# Designing a nanobody against a Chloroflexota peptidase A2 domain

The site on this Peptidase A2 domain-containing protein, from a Chloroflexota bacterium, poses a problem of mixed chemistry. Its strands expose valine and leucine beside acidic and basic side chains, with a histidine-bearing loop and a partly acidic helix nearby. A binder must cover nonpolar surface without stranding the neighbouring charges. All structures and binding outcomes here are predictions from computed models, not measurements.

Target sequence: MSSVEFGNGNRHELARLGPTIDAVVTPHHGNQTALRRFPALIDTGASETCIDAELAISLDLPAVDRQLISTPLGQDYILRYLARIELPDLNVGKVGSVPGVHLSEGGQYHRLLIGRDLLQDMVLAYDGPVGIGSLTIRL

Starting nanobody (VHH): QVQLVESGGGLVQAGGSLRLSCAASGFTNLPDVPYWYRQAPGKEREWVAAIFTDVPYTEYADSVKGRFTISRDNAKNTVYLQMNSLKPEDTAVYYCYVFYLREYWGQGTQVTVSA

A model of the two together, with the target as the first chain:
């Protein structure tokens, strides 16, 4: 069992920023280890884990498909990238194709969204009055 | 219990062919990318091929493009690696690999290509 806490007891900052944990992103193959951590939003509204498209491009991740999405302006296409994504404080992750979404281009702090594809195997606790929470994986 | 079991390795002469299999069990959903890796003696493991579950897309390391073909049979939860035009430098232990929550490796199957 692994657990990570988020928030610092500052309820205003937790509400503003959202539940944030570290992620590491590397190419989907090879033995490379990137040590740079990126802020990832725990996002129960996302069906799958997503990566910032500009981050994917800056890491030279392979674009392998386009995916039709619905936006307020109708339908549009985004690219899917091959990535190895790890949550080091939980010692879990995945490798595969993930949607590239426009997070940084839209002014967002986070570079990844952790979606229900991973969250379905985890316990999320969010204590809004205290301004702290946790994500736990039970095996 | 999650398991990956490789089979189909052996000794073959250069120019020959082998077909490797990776049978997966214990997954509730077959992970998006079952991979093939290989490791020659004294070297680091290297990626060989990947097949994607949700898109009709495959990818290969440059050293095997045009010679190796990855495919899958979802009904059997099995991934295949067809290896043609084998070269002595393809000699390695071949591993099936999945990373979803945790890393899963098979036991490996030895491929030996003689001159």
């Amino acid at each position: 069992m692994s657990s990570v806490e988020f928030g610092n007891g500052n309820r205003h900052e937790l509400a503003r920023l959202g539940p944030t944990i570290d992620a590491v992103v590397t190419p989907h193959h090879g033995n490379q280890t990137a040590l740079r951590r990126f802020p990832a939003l725990i996002d129960t509204g996302a069906s799958e884990t997503c990566i910032d498209a500009e981050l994917a491009i800056s890491l030279d991740l392979p674009a392998v498909d386009r995916q039709l999405i619905s936006t307020p302006l109708g339908q549009d296409y985004i690219l899917r990238y091959l990535a190895r994504i790890e949550l080091p404080d939980l010692n879990v992750g995945k490798v595969g194709s993930v949607p590239g979404v426009h997070l940084s281009e839209g002014g967002q702090y986070h570079r990844l969204l952790i979606g229900r594809d991973l969250l379905q195997d985890m316990v999320l606790a969010y204590d809004g009055p205290v301004g702290i929470g946790s994500l736990t994986i039970r095996l | 219990q999650v398991q990956l079991v490789e089979s189909g390795g052996g000794l073959v002469q250069a120019g020959g062919s082998l077909r490797l299999s990776c049978a997966a069990s214990g997954f509730t959903n077959l992970p998006d990318v079952p991979y093939w890796y290989r490791q020659a003696p004294g070297k680091e493991r290297e990626w060989v091929a990947a097949i994607f579950t949700d898109v009709p897309y495959t990818e290969y390391a440059d050293s095997v493009k045009g010679r190796f073909t990855i495919s899958r049979d979802n009904a059997k939860n099995t991934v295949y690696l067809q290896m043609n035009s084998l070269k002595p430098e393809d000699t390695a232990v071949y591993y099936c690999y999945v990373f979803y929550l945790r890393e899963y490796w098979g036991q490996g199957t030895q491929v030996t290509v003689s001159a």

Numbering is sequential along each chain and follows no antibody scheme. Substitutions are always in the nanobody, whose binding loops are CDR1, CDR2 and CDR3. Each variant is compared with its parent sequence, the best design so far, and is carried forward only if it comes out ahead.

## 1. D32Q and F99E

In CDR1, D32 grazes target G96 and S97. In CDR3, F99 lies against target R84, E86 and G93 through V95, sharing a backbone hydrogen bond with V95. With D32Q and F99E, the variant comes out behind in the prediction.

Q32 rests on target G96. E99 forms a salt bridge with target R84 but leaves E86 and K94, suggesting that a charge pair may not repay the ring's lost coverage.

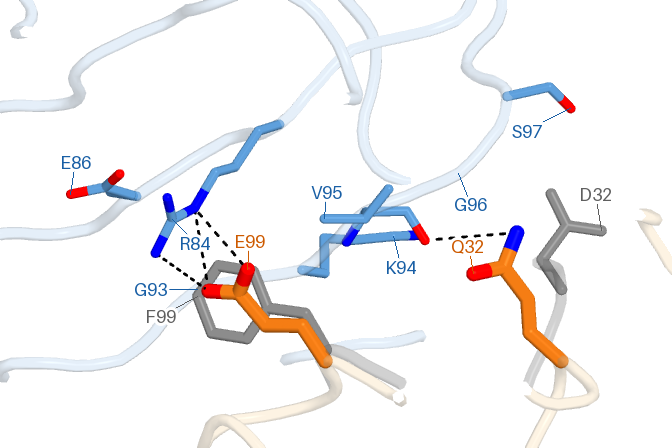
F99E and D32Q near target R84, V95 and G96, with old side chains gray, new ones orange and target residues blue. In every panel, a dashed line is a polar contact in that particular model; the text counts only contacts that most of the models share.

## 2. V33H and F99D

V33H replaces a CDR1 valine that skims target V95 and G96, while F99D removes the ring spanning target R84 and V95. The prediction puts this pair behind.

H33 contacts target V95, and D99 pairs with target R84 while keeping its backbone bond. Lost packing on target E86, G93 and K94 plausibly outweighs these gains.

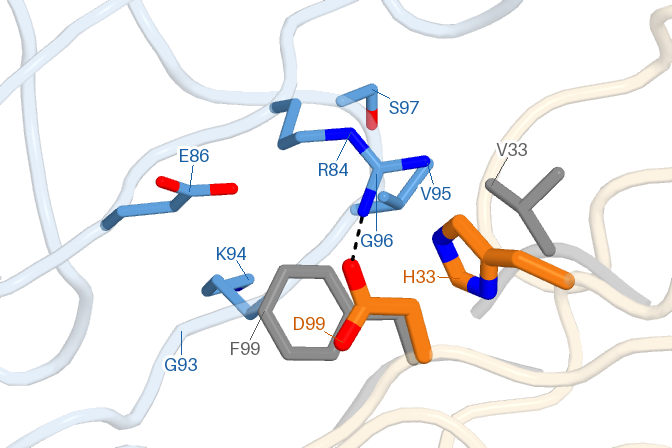
F99D and V33H beside target R84, K94 and V95.

## 3. D32N, E59L, Y97Q and F99V

E59L and Y97Q replace hydrogen-bond partners of target H28 and R84, respectively. D32N alters a light contact with target G96, and F99V shrinks the ring beside target V95. This variant comes out far behind in the prediction.

Both side-chain hydrogen bonds disappear, although L59 still meets target H28. N32 and Q97 make only glancing contacts, and V99 covers just target K94 and V95. The losses probably accumulate.

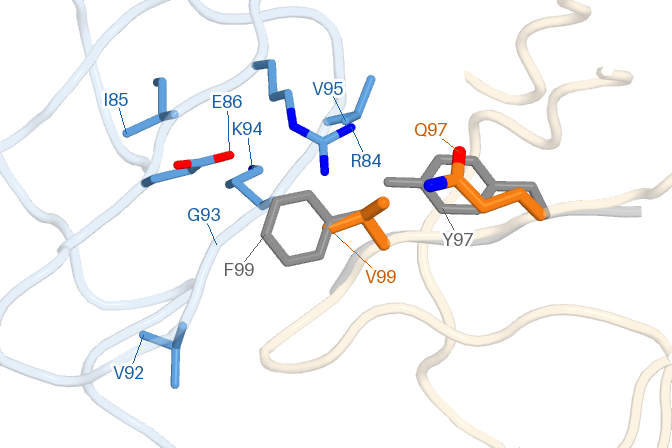
F99V and Y97Q with target R84, K94 and V95.

## 4. V33R, Y35F, Y97G and F99Y

Y35F and Y97G replace tyrosines bonded to target H28 and R84, while V33R and F99Y change two neighbours of target V95. Together they fall behind in the prediction.

R33 reaches the backbone of target H28, but F35 and G97 hold no lasting contact, and Y99 lacks the backbone bond to target V95. One new bond seems too little compensation.

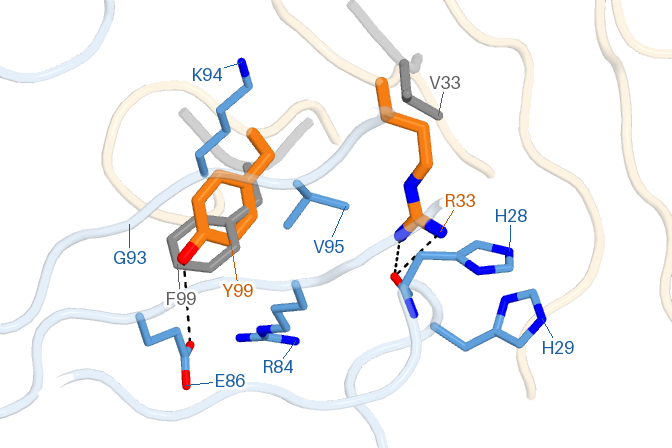
F99Y and V33R near target H28, R84 and V95.

## 5. V33A and F52I

V33A trims the side chain brushing target V95 and G96, and F52I replaces a CDR2 ring resting on target L82. The variant comes out ahead in the prediction and becomes the parent sequence.

A33 settles against target V95 and I52 keeps target L82, although D54 loses its salt bridge to target R80. Smaller nonpolar side chains may seat the loops better, but neither substitution is tested alone.

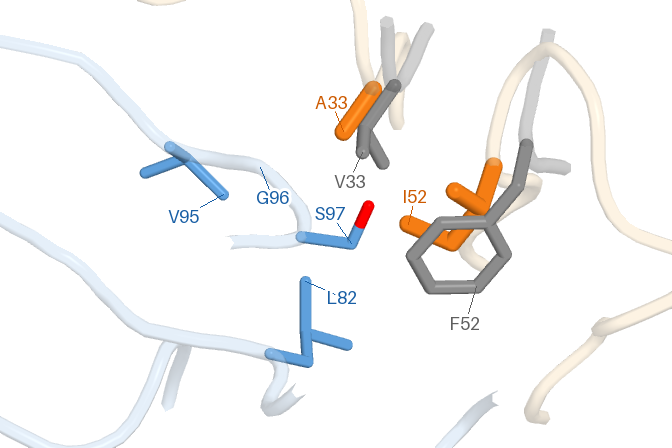
F52I and V33A beside target L82, V95 and G96.

## 6. Y57L and F99Y

Y57 in CDR2 covers target V64 and L82, and F99 now also reaches target V92. Combining Y57L with F99Y leaves the design far behind in the prediction.

Y99 gains a hydrogen bond to target E86, but L57 retains only target V64, and E59 loses its bond to target H28. These CDR2 losses may contribute, without clearly explaining so large a drop.

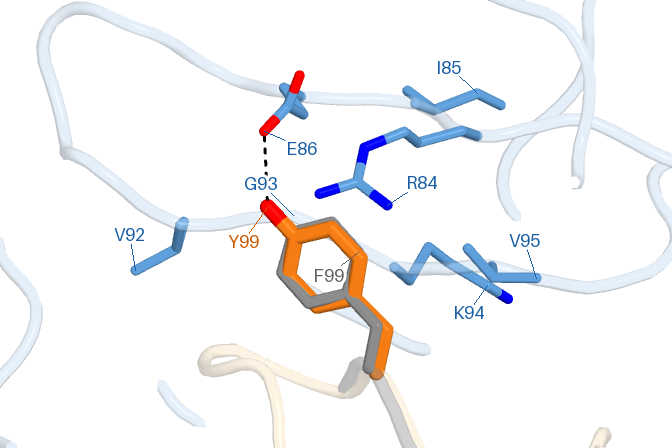
F99Y among target R84, E86 and V95.

## 7. D54E and Y57L

D54E lengthens a CDR2 acid that has no stable partner, and Y57L replaces the ring over target V64 and L82. In the prediction, the pair comes out behind.

E54 bridges to target R80 but also approaches the like-charged target E48, while L57 again misses target L82. That mixed electrostatic gain may not offset the thinner packing.

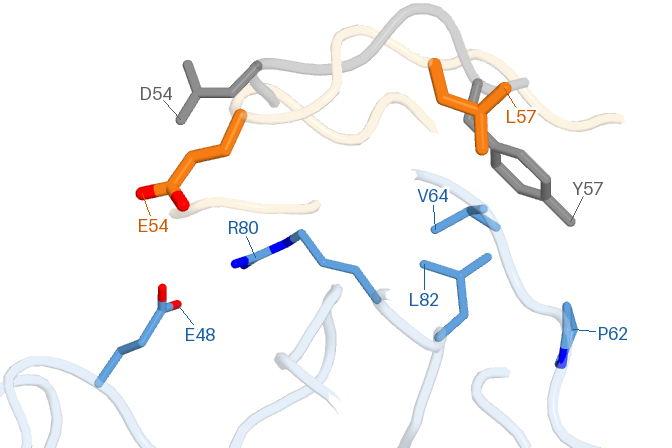
Y57L and D54E with target E48, V64, R80 and L82.

## 8. N29Q and D32R

N29Q changes a CDR1 residue with no persistent contact. D32R replaces an acid that touches target G96 and bonds to the backbone of target S97. The variant comes out about level in the prediction, so the parent sequence stays.

Neither new side chain engages the target, which suggests that the D32 contacts contribute little.

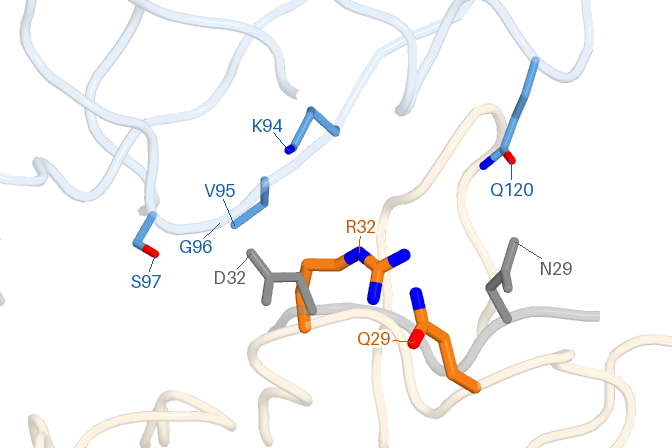
D32R and N29Q shown with target G96 and S97.

## 9. F99E and E103K

F99E replaces the ring against target R84 and E86, while E103K reverses the charge of a CDR3 residue salt-bridged to that arginine. The result is behind the parent sequence in the prediction.

E99 pairs with target R84 but sits near target E86, and K103 brings positive charge toward target R84. Repulsion at both positions is a likely cost.

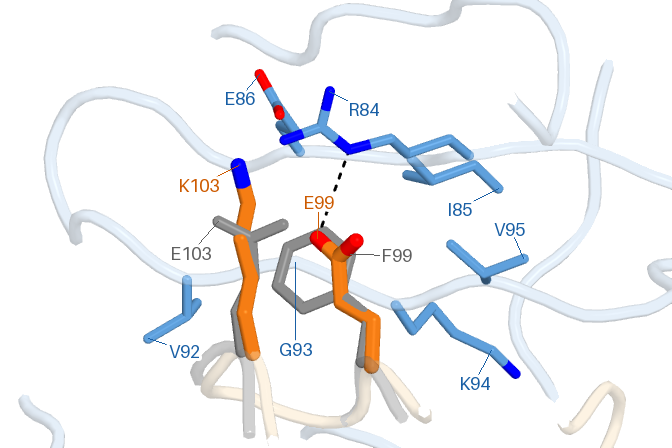
F99E and E103K around target R84 and E86.

## 10. I52S and L101K

I52 rests on target L82. L101 in CDR3 contacts target D121, I137 and L139, with a backbone bond to target G93. I52S and L101K put the variant far behind in the prediction.

S52 disengages. K101 keeps the backbone bond and gains polar links to target D117 and D121, but leaves target I137 and L139. The new links apparently cannot replace nonpolar contact at two patches.

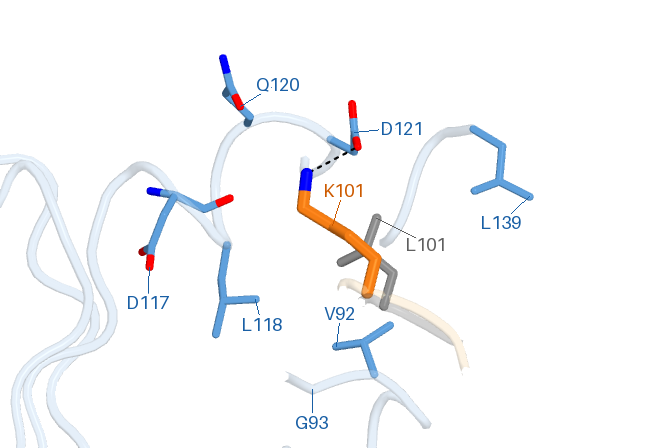
L101K near target G93, D117, D121 and L139.

## 11. E59Y and F99L

E59Y replaces the CDR2 acid bonded to target H28 and H29, and F99L makes the side chain across target R84, E86 and V92 through V95 aliphatic. The prediction places this variant far behind.

Y59 lies against target H28 and P62 without those hydrogen bonds, and Y35 also loses a bond to target H28. L99 misses target E86 and V92. Both weaker histidine pairing and reduced coverage could matter.

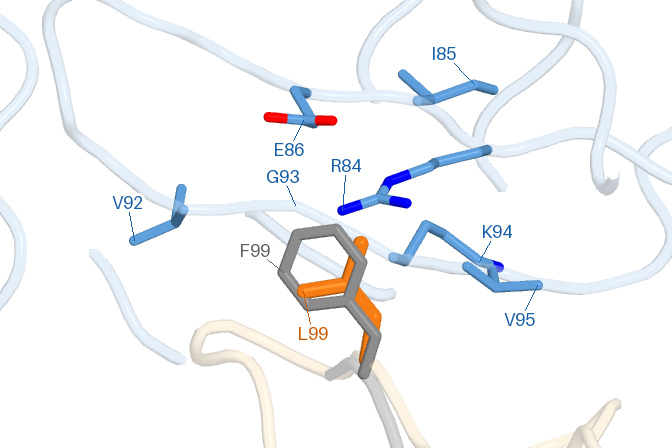
F99L beside target R84, E86, V92 and V95.

## 12. P34L, D54E, P56R and F99Y

P34L, D54E and P56R change loop residues with no stable target contact, and F99Y adds a hydroxyl to the ring beside target E86. This combination comes out ahead in the prediction, and all four substitutions enter the parent sequence.

Y99 keeps the ring's full coverage and bonds to target E86. E54 pairs with target R80 despite nearby E48, and framework Y37 reaches the backbone of target G30. L34 and R56 remain unengaged. Since F99Y and D54E also occur in losing variants, replacing the prolines may help by letting the loops adjust.

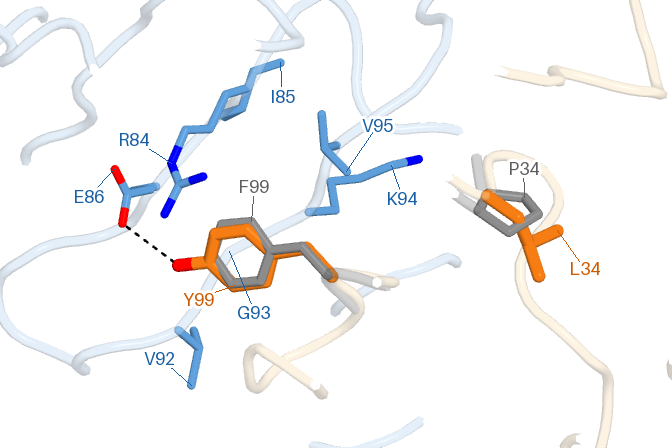
F99Y and P34L shown with target R84, E86 and V95.

## 13. A33V and Y99F

A33 now only brushes target V95 and G96, while Y99 bonds to target E86. A33V and Y99F restore the starting residues, and the variant comes out behind in the prediction.

V33 meets target V95, but F99 loses the hydrogen bond and its contact with target V92, and Y37 releases target G30. This supports alanine and tyrosine as a pair without separating their effects.

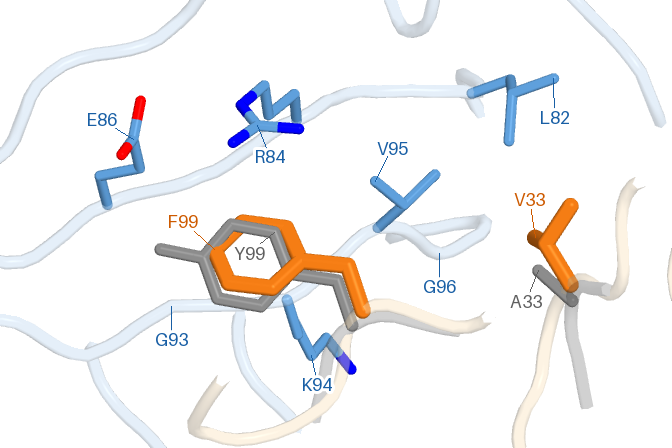
Y99F and A33V near target E86, V95 and G96.

## 14. A33P and V55G

A33P places a rigid residue at the light contact with target V95 and G96, and V55G removes a CDR2 side chain lying on target V64 and D65. The design lands far behind in the prediction.

P33 sits against both its neighbours and R56 pairs with target D65, but G55 holds no contact. Lost packing and altered backbone flexibility are both plausible causes.

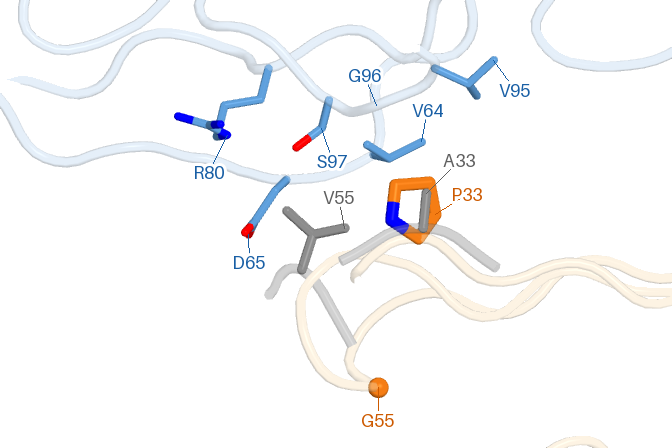
A33P and V55G with target V64, D65, V95 and G96.

## 15. V55I, Y57L, Y99F and E103G

V55I and Y57L alter the cover over target V64, D65 and L82. Y99F and E103G remove polar partners of target E86 and R84. In the prediction this variant finishes roughly even, and it is not kept.

Both polar links vanish and L57 only skims target L82. However, I55 covers target V64 and L82, and D32 and A33 engage target V95, which may compensate.

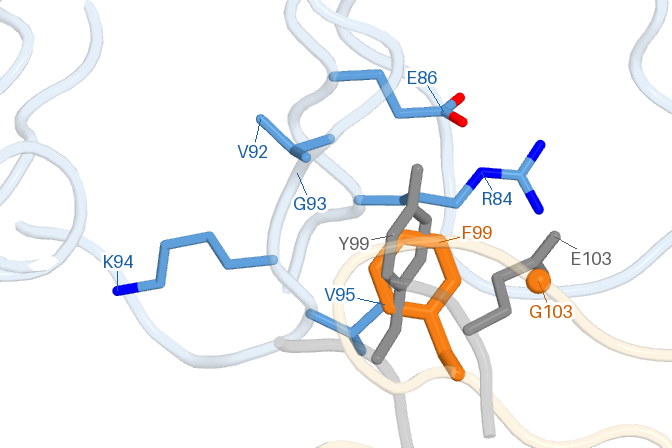
Y99F and E103G beside target R84, E86 and V95.

## 16. E59Q, Y97R, Y99V and L101I

E59Q, Y97R and Y99V replace hydrogen-bond partners of the target's histidine pair, R84 and E86, respectively. L101I reshapes the side chain on target D121 and I137. The set comes out far behind in the prediction.

I101 preserves those contacts, but Q59 bonds only to target H28, R97 approaches target R84, and V99 covers just target K94 and V95. Charge repulsion and the missing ring are likely contributors.

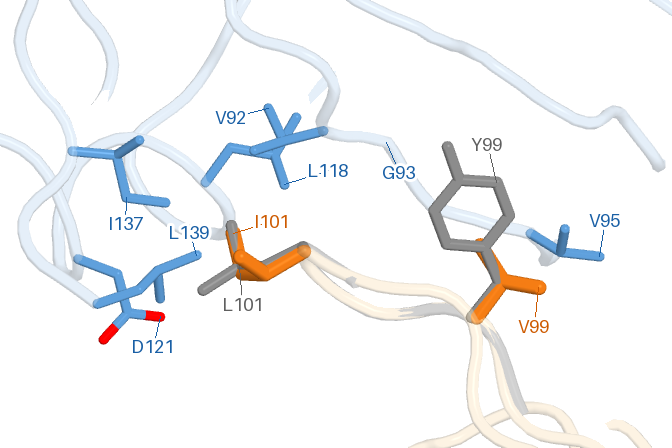
L101I and Y99V near target V92, V95, D121 and I137.

## 17. Y35Q and Y57V

Y35 bonds to target H28 and touches target H29 and V95, while Y57 covers target V64 and L82. With Y35Q and Y57V, the prediction is essentially unchanged, and the parent sequence stands.

Q35 bonds to the backbone of target H28, and V57 keeps target V64. New bonds from D32 to target S97 may help offset the lost ring contacts.

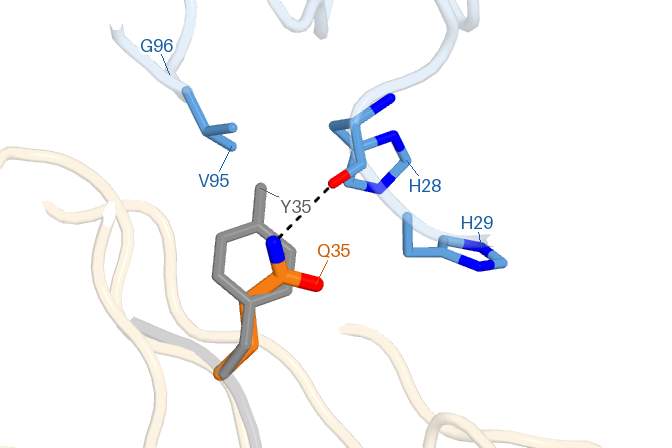
Y35Q with target H28, H29 and V95.

## 18. I52L, Y97D, L101A and R102G

I52L alters the contact with target L82, and Y97D replaces a hydrogen-bond partner of target R84. L101A and R102G cut back side chains on target D121, I137 and L139. This variant ends far behind in the prediction.

L52 retains target L82, but D97 and G102 disengage and A101 merely grazes target N91. Both backbone bonds to target G93 and V95 disappear, suggesting that CDR3 slips off the strand.

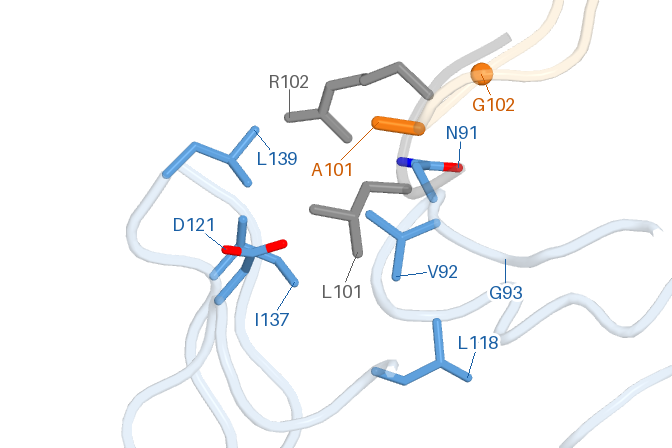
L101A and R102G near target G93, D121, I137 and L139.

## The resulting design and what this target wants

The best design is variant 12, far ahead of the starting nanobody in the prediction. It carries V33A, P34L, F52I, D54E, P56R and F99Y.

Final sequence: QVQLVESGGGLVQAGGSLRLSCAASGFTNLPDALYWYRQAPGKEREWVAAIITEVRYTEYADSVKGRFTISRDNAKNTVYLQMNSLKPEDTAVYYCYVYYLREYWGQGTQVTVSA

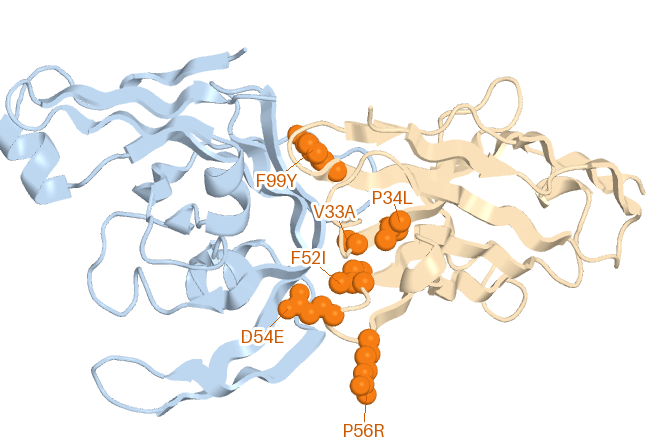
The final complex, with the target pale blue, the binder pale orange and side chains that differ from the start as orange spheres.

The predictions favor a CDR3 whose backbone pairs with target G93 and V95. They favor an aromatic ring at binder position 99, with tyrosine able to bond to target E86 in a suitable loop context, and a nonpolar side chain such as leucine at 101 against target I137. Binder Y97 and E103 partner target R84, though the salt bridge appears dispensable in some settings, and Y100 bonds to the target helix.

Elsewhere on the binder, they favor alanine at 33, aliphatic side chains at 52 and 55 over target L82 and V64, and glutamate at 59 facing target H28 and H29. The tyrosines at binder positions 35 and 57 can give way in some combinations.

The changes to avoid, by these predictions, are acidic or aliphatic residues at 99, positive charge beside target R84, and stripping nonpolar contact from 52, 55 or 101. Every variant combines substitutions, so each single-position preference remains an inference.